# An antibody Fv against the molybdopterin synthase sulfur carrier subunit

The target is the molybdopterin synthase sulfur carrier subunit from Tissierellia.

Target sequence: MKVEVRYFATLRSKGIKKETIELPNEMQVSELLEKLNIKDEDVAILLVNGIITTSDTIIQDKDTISLFPPVGGG

Starting heavy (HC) and light (LC) variable domains, each numbered sequentially: VH: EVQLQQSGTVLARPGASVKMSCEASGYDFTDDTVHWVKQRPGQGLEWIGAIDLRRRKTSYIQKFKGKAKLTAVTSTTSVYMELSSLTNEDSAVYYCTLDDQEDDIEYWGQGTLVTVSA VL: EIVLTQSPVTLSVTPGDSVSLSCRASRDVLKALHWFQQTSHESPRLLIKYVYFRASGIPSRFSGSGSGTDFTLSINSVETEDFGMYFCQQSLNWTATFGGGTKLEIK

Computed backbone of the complex, before any changes:
């Protein structure tokens, strides 16, 4: 299955704004974040298909996952 | 840059239907969501609905279910909104918007004026 | 349906003043709260999405705060181009709604 991950603000530190990721099976967002080396605490707003949700949400084929970091000083 | 060009002013009679267009130029937006917004003169903004082009899914606020119909063509640089059973309450400017999340920009069309009069 | 109530309805200020505009939701919208500006007879433009994140090209004098049901748009040192209408929008579920708007006008 294929999903699109979209990165916002400081999560774009590698210069990547979005990427398509091929997954072998359905999994929780938390499992995807682990594969991407992104900690749960580094994501303050999680969207699946434009809807705010939590990292225990099951990812399905063609899902779009958007990741916003915590707002730090400034 | 992405530009959203909307179709021209519509003068319609009560009970008729109107179909208006929103065309993106400069980019292929087949993976984006297009939203539609109504603004009556002297009033605020009303969200009508959206079409998710990646997932081929539409959503509408309850007020506009059965009133508005959102469609897109298969090679989509264009999306459409059809309003049915027009009344004077449908006289407004209608905007389409596109959220380009890659560049943190939201594009708005120039608006289509619809005037419904007997 | 989620209702957004904006206050004040009108805010009269002198350029250089700092202001706060309120948006209150009828239920917890989490952080799915956005701010738009409409000046003159132009199309609205996005200022801030998801409470905190300024859209590209938006000056840093615009900032957002809040959570749950209470949200604030702050404008630090209002400039003449800032006068106009401000709307909040929520997008918690598969649909969205706008608030009634706040008019920012010159005193």
């Amino acid at each position: 299955m294929k999903v699109e991950v979209r990165y916002f603000a400081t999560l774009r530190s590698k210069g990547i704004k979005k990427e398509t990721i091929e997954l072998p099976n359905e999994m929780q967002v938390s499992e995807l974040l682990e594969k991407l080396n992104i900690k749960d605490e580094d994501v303050a707003i999680l969207l699946v298909n434009g809807i705010i949700t939590t990292s225990d949400t099951i990812i399905q084929d063609k899902d779009t996952i958007s990741l916003f970091p915590p707002v730090g000083g400034g | 840059e992405v530009q959203l060009q909307q179709s021209g002013t519509v003068l319609a009679r009560p009970g008729a239907s109107v179909k208006m267009s929103c065309e993106a130029s400069g980019y292929d937006f087949t993976d984006d969501t297009v939203h539609w917004v109504k603004q009556r003169p002297g009033q605020g903004l009303e969200w009508i609905g959206a079409i998710d082009l990646r997932r081929r899914k539409t959503s509408y606020i309850q007020k506009f279910k059965g009133k508005a119909k959102l469609t897109a063509v298969t090679s989509t640089t264009s999306v459409y909104m059809e309003l049915s059973s027009l009344t004077n309450e449908d006289s407004a400017v209608y905007y389409c918007t596109l959220d380009d999340q890659e560049d943190d920009i939201e594009y708005w069309g120039q608006g289509t004026l619809v005037t419904v009069s007997a | 349906e989620i209702v957004l109530t904006q206050s004040p309805v009108t805010l009269s200020v002198t350029p250089g003043d700092s202001v706060s505009l309120s948006c209150r939701a009828s239920r917890d919208v989490l952080k799915a709260l956005h701010w738009f500006q409409q000046t003159s007879h132009e199309s609205p433009r996005l200022l801030i999405k998801y409470v905190y994140f300024r859209a590209s090209g938006i000056p840093s004098r615009f900032s957002g705060s809040g959570s749950g049901t209470d949200f604030t748009l702050s404008i630090n040192s209002v400039e003449t181009e800032d006068f106009g209408m401000y709307f909040c929008q929520q997008s918690l579920n598969w649909t969205a709604t706008f608030g009634g708007g706040t008019k920012l006008e010159i005193k």

All structures and binding effects described here are computed predictions, and none has been measured.

## Around target Lys62, Phe68 and Arg12

The first variant changes HC leucine 53 to alanine, HC arginine 54 to lysine and LC lysine 31 to tyrosine. Leu53 has no stable contact, Arg54 lies against target Lys62 and hydrogen-bonds to its backbone, and Lys31 rests on target Ile45. The variant is inferior by the score. Tyr31 keeps Ile45, but Lys54 only grazes Lys62 and LC Ala32 leaves target Ile52. These losses may outweigh new polar contacts from HC Asp32 and Arg55.

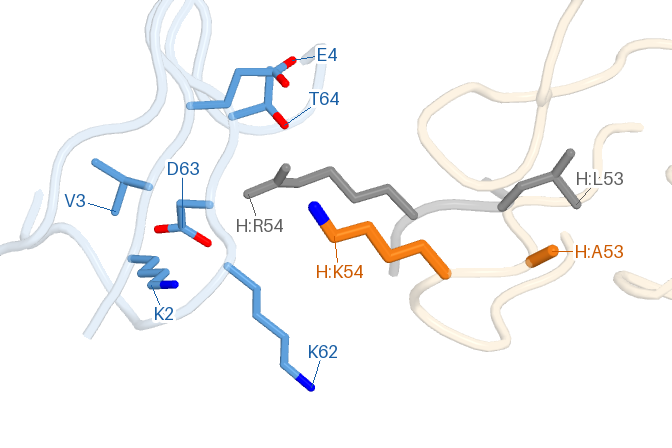
HC arginine 54 to lysine and leucine 53 to alanine near target Lys62 and Thr64, with old side chains gray, new ones orange and target residues blue. Each close-up shows one of several predicted models, with close polar atoms joined by dashes; a bond that most other predictions lack is treated as absent in the text.

LC tyrosine 50 to isoleucine replaces a CDR2 ring that sits on target Leu47 and Phe68. This is predicted to diminish binding. No reliable pose emerges, so the contacts offer no explanation.

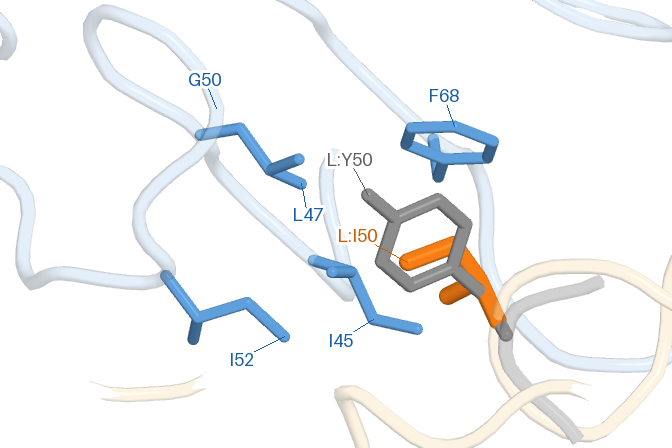
LC tyrosine 50 to isoleucine beside target Ile45, Leu47 and Phe68.

In CDR3, HC aspartate 104 to isoleucine alters the salt-bridge partner of target Arg12. The variant is far inferior by the score and cannot be placed with confidence. Isoleucine cannot pair with arginine's positive charge, which is the likely cost.

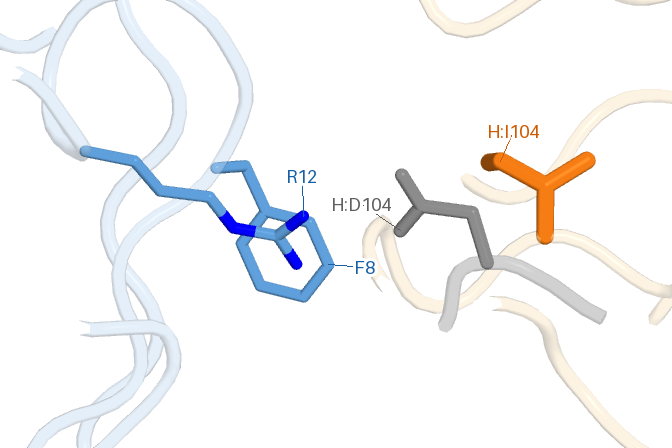
HC aspartate 104 to isoleucine with target Phe8 and Arg12.

HC glutamine 101 to histidine comes with LC alanine 32 to leucine. Gln101 lies against target Arg6 and Phe8 and bonds through its backbone to Arg12, while Ala32 touches target Ile52. Predicted binding is essentially unchanged, and the starting design stays. His101 adds hydrogen bonds to the backbone of target Tyr7 and Lys17, and Leu32 meets target Leu47. However, HC Glu102 and Asp103 lose their salt bridges, so gains and losses may cancel.

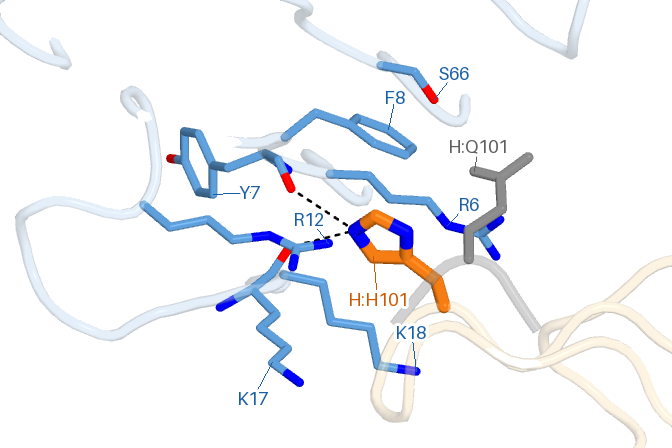
HC glutamine 101 to histidine among target Arg6, Tyr7, Phe8, Arg12 and Lys17.

## The Ile45 patch and the HC loops

LC lysine 31 to histidine changes the CDR1 residue resting on target Ile45. It is predicted to boost binding and becomes the running best. His31 keeps that contact, while LC Ala32 and Trp94 each lose some packing. A compact, mostly neutral ring may suit a hydrophobic neighbor better than a charged lysine does.

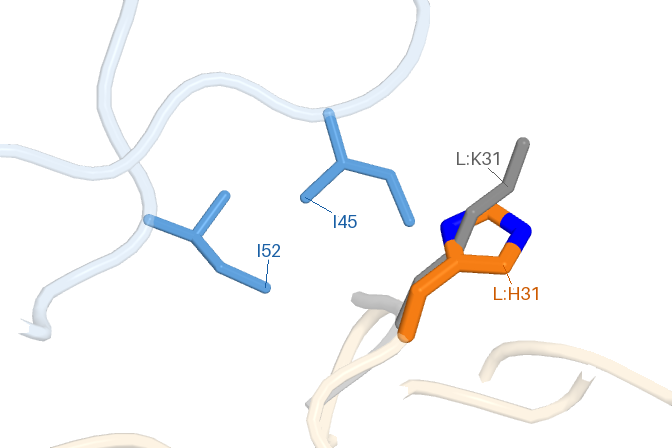
LC lysine 31 to histidine near target Ile45 and Ile52.

HC arginine 54 to lysine is now paired with HC glutamate 102 to valine. Arg54 contacts target Lys62 and Thr64, while Glu102 bonds through its backbone to target Lys17 and forms a salt bridge with Lys18. The pair is superior by the score and is carried forward. Lys54 holds Lys62 this time, and HC Arg55 gains hydrogen bonds to Thr64 and the Lys62 backbone. Val102 lies against both Lys17 and Lys18, with a backbone bond to target Arg12. Nonpolar contact with the lysines' hydrocarbon stems plausibly replaces the charge pair, though neither substitution is tested alone.

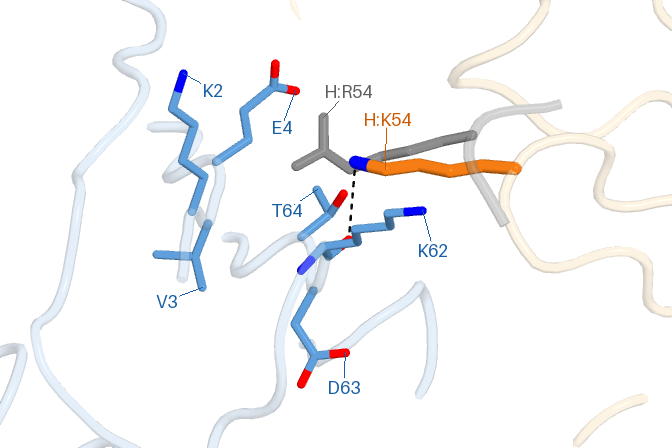
HC arginine 54 to lysine near target Lys62, Asp63 and Thr64.

Next come HC lysine 54 to aspartate, LC phenylalanine 53 to isoleucine and LC tryptophan 94 to phenylalanine. On the target, Lys54 touches Lys62, Phe53 covers Ala9, Phe68 and Pro69, and Trp94 meets Ile51. Binding is predicted to diminish sharply, and the pose is uncertain. Shrinking both aromatics may remove too much hydrophobic contact, but the charge reversal could also be responsible.

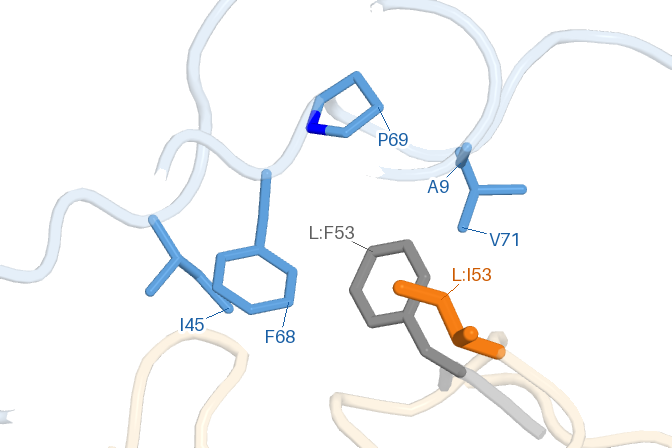
LC phenylalanine 53 to isoleucine by target Ala9, Phe68, Pro69 and Val71.

## HC CDR3 and the LC hydrophobic contacts

Another variant takes HC arginine 56 to aspartate and HC glutamine 101 to glutamate. Arg56 has no lasting contact, whereas Gln101 now hydrogen-bonds to target Arg6 and Ser66 and lies on Phe8. The variant is about level by the score and is not kept. Glu101 forms a salt bridge with Arg6 and retains Ser66 and Phe8. The cost of desolvating a carboxylate may offset the new bridge.

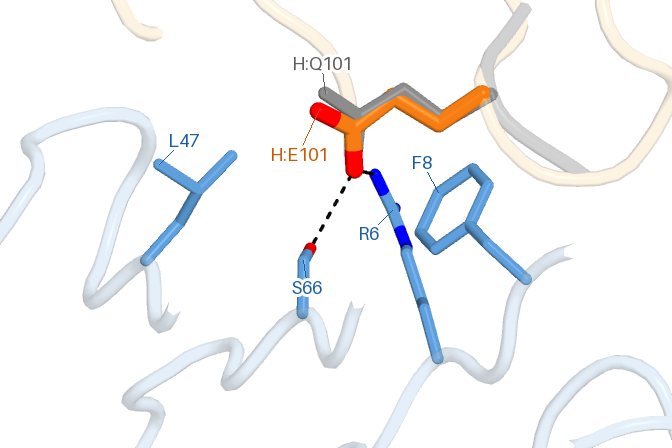
HC glutamine 101 to glutamate with target Arg6, Phe8 and Ser66.

HC aspartate 104 to phenylalanine joins LC leucine 92 to histidine and LC asparagine 93 to aspartate. Asp104 pairs with target Arg12, and the LC residues only brush target Ile51. A large drop in binding is predicted. The LC replacements remain peripheral, but Phe104 finds no stable partner and HC Gln101 loses bonds to target Arg6 and Arg12 along with its Phe8 packing. The salt bridge may help hold the whole loop in place.

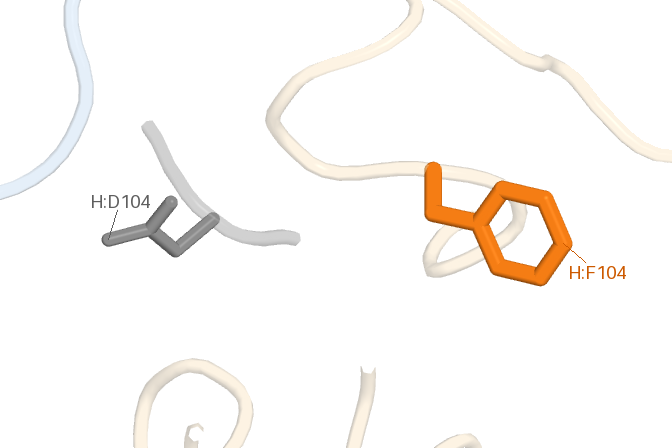
HC aspartate 104 to phenylalanine, with the old binder laid onto the new pose and no target residue close enough to draw.

LC alanine 32 to isoleucine and LC tyrosine 50 to leucine are tried together. Ala32 grazes target Ile52, and Tyr50 spans target Ile45, Leu47 and Phe68. By the score, the variant is markedly inferior. Ile32 does pack against Ile52, but Leu50 misses Leu47, LC His31 leaves Ile45 and LC Lys49 leaves target Phe8. This suggests that the patch needs a matching shape as well as hydrophobicity.

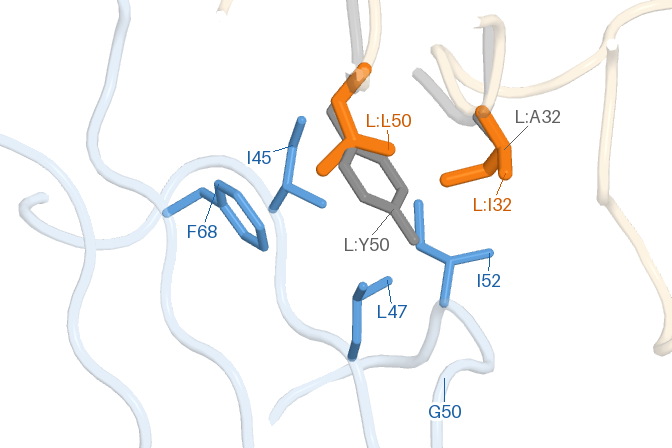
LC tyrosine 50 to leucine and alanine 32 to isoleucine by target Ile45, Leu47, Ile52 and Phe68.

The next variant combines HC glutamine 101 to isoleucine, LC leucine 30 to glutamine and LC phenylalanine 53 to leucine. On the target, Gln101 bonds to Arg6 and Ser66, Leu30 touches Ile52, and Phe53 covers Ala9, Phe68 and Pro69. These are predicted to diminish binding greatly, leaving no dependable pose. Any could be the cause: isoleucine lacks side-chain hydrogen bonds, glutamine puts polarity on a nonpolar spot, and leucine offers less surface than a ring.

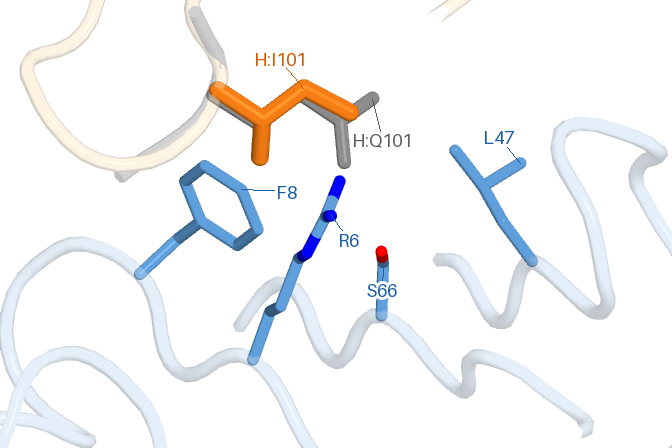
HC glutamine 101 to isoleucine near target Arg6, Phe8 and Ser66.

HC aspartate 103 to asparagine accompanies LC tyrosine 50 to isoleucine and LC asparagine 93 to threonine. Asp103 forms a salt bridge with target Lys17, Tyr50 spans target Ile45, Leu47 and Phe68, and Asn93 skims target Ile51. The combination is superior by the score and becomes the running best. Ile50 keeps all of tyrosine's partners, Asn103 and Thr93 make only glancing contact, and HC Gln101 regains packing on target Arg6. Because Ile50 alone was inferior in the starting design, its effect probably depends on the other substitutions present. The contacts do not clearly explain the gain.

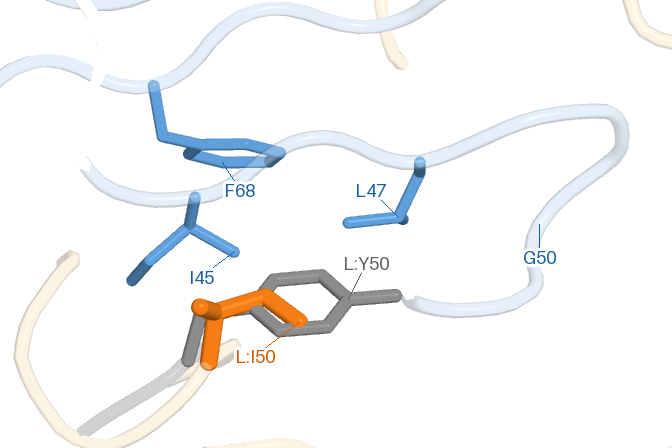
LC tyrosine 50 to isoleucine against target Ile45, Leu47 and Phe68.

HC glutamine 101 to glutamate returns, with LC leucine 92 to tyrosine. Gln101 engages target Arg6, Phe8, Arg12 and Ser66, while Leu92 hardly reaches target Ile51. Predicted binding falls steeply. Glu101 again pairs with Arg6 but now loses Phe8, and Tyr92 settles on target Ile52. Since glutamate was tolerated earlier, the bulky tyrosine or the changed background may be responsible.

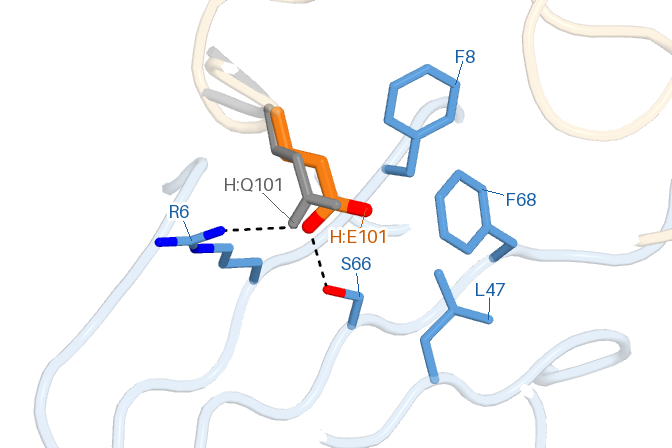
HC glutamine 101 to glutamate with target Arg6, Phe8, Ser66 and Phe68.

## The rim of the interface and its polar contacts

HC threonine 30 to phenylalanine, lysine 54 to threonine and aspartate 104 to asparagine are introduced together. Thr30 has no regular partner, Lys54 lies on target Lys62, and Asp104 pairs with target Arg12. The result is far inferior by the score, with no trustworthy pose. Asparagine keeps aspartate's shape without its charge, so this fits a need for the salt bridge, although the other substitutions may contribute.

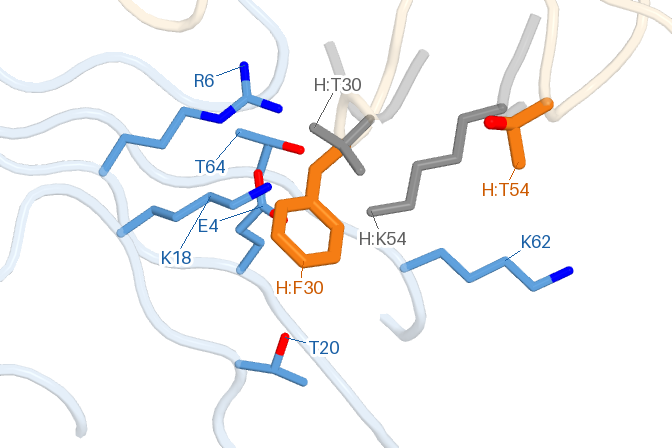
HC lysine 54 to threonine and threonine 30 to phenylalanine near target Arg6, Lys62 and Thr64, with the variant laid onto the earlier design's pose.

HC aspartate 31 to glutamine is combined with HC valine 102 to aspartate and LC tyrosine 52 to phenylalanine. On the target, Asp31 grazes Arg6, Val102 lies against Lys17 and Lys18, and Tyr52 touches Val71. The set is predicted to diminish binding substantially, and its placement is unresolved. A short carboxylate may be a poor replacement for valine's packing, but its effect is not isolated.

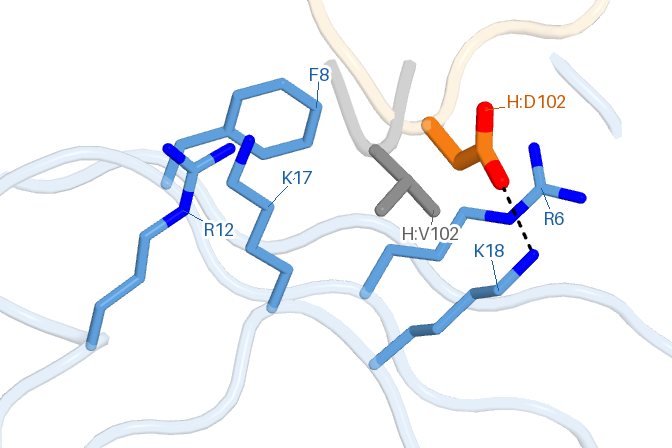
HC valine 102 to aspartate near target Arg12, Lys17 and Lys18.

A further variant changes HC threonine 30 to glutamate, LC tyrosine 52 to tryptophan and LC threonine 93 to leucine. Thr30 makes no steady contact, Tyr52 touches target Val71, and Thr93 brushes target Ile51. It is strongly inferior by the score. Glu30 and Leu93 add no contacts. Trp52 extends to target Ile45 while LC Ile50 loses target Leu47, so the larger ring may disturb its neighbor's fit.

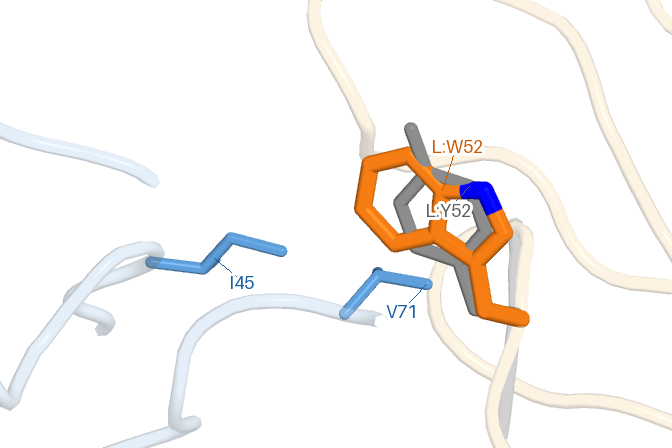
LC tyrosine 52 to tryptophan beside target Ile45 and Val71.

HC arginine 55 to serine shortens a side chain that lies against target Asn49 and hydrogen-bonds to it and to the Lys62 backbone. This substitution alone is predicted to diminish binding severely, and no convincing pose remains. Serine is probably too short to link those sites.

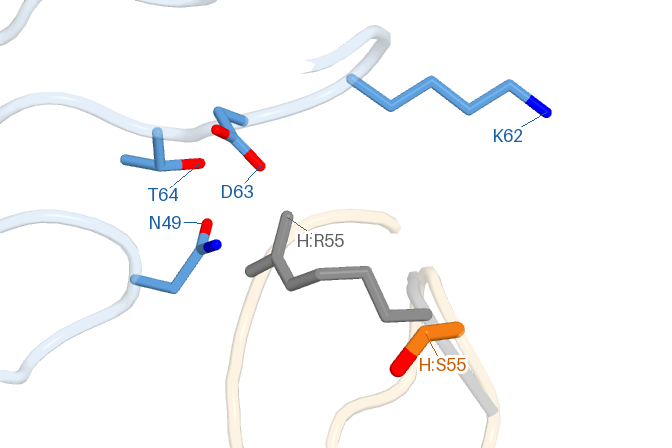
HC arginine 55 to serine near target Asn49, Lys62 and Thr64.

## What the target wants

The overall best carries HC Lys54, Val102 and Asn103 with LC His31, Ile50 and Thr93. It is far superior to the start by the score, and its predicted interface is moderately confident.

Final sequences: VH: EVQLQQSGTVLARPGASVKMSCEASGYDFTDDTVHWVKQRPGQGLEWIGAIDLKRRKTSYIQKFKGKAKLTAVTSTTSVYMELSSLTNEDSAVYYCTLDDQVNDIEYWGQGTLVTVSA VL: EIVLTQSPVTLSVTPGDSVSLSCRASRDVLHALHWFQQTSHESPRLLIKIVYFRASGIPSRFSGSGSGTDFTLSINSVETEDFGMYFCQQSLTWTATFGGGTKLEIK

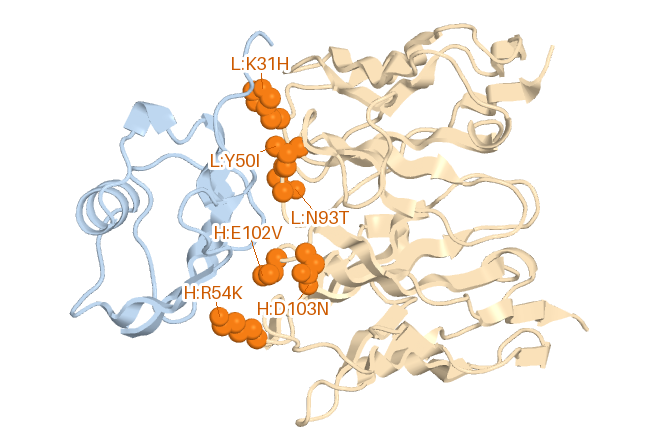
The whole final complex, with the target pale blue, the binder pale orange and side chains that differ from the start as orange spheres.

On the HC, the predictions favor an acid at 104 facing target Arg12 and a long hydrogen-bond donor such as Arg55 reaching target Asn49 and Lys62. Single substitutions support both. They also favor a polar residue at 101 for target Arg6 and Ser66, a long basic residue at 54 along target Lys62, and valine at 102 against target Lys17 and Lys18, whose salt bridges appear dispensable.

On the LC, they favor closely fitted, largely nonpolar contacts: Leu30 and Ala32 on target Ile52, His31 on target Ile45, Tyr52 on target Val71, and Phe53 over target Ala9, Phe68 and Pro69. Position 50 should cover target Leu47 and Phe68, with tyrosine or, in a suitable background, isoleucine.

The predictions argue most clearly against removing the charge of HC Asp104 or shortening HC Arg55. More tentatively, since these substitutions came in groups, they discourage shrinking LC Phe53 or putting bulkier rings at LC 52 and 92.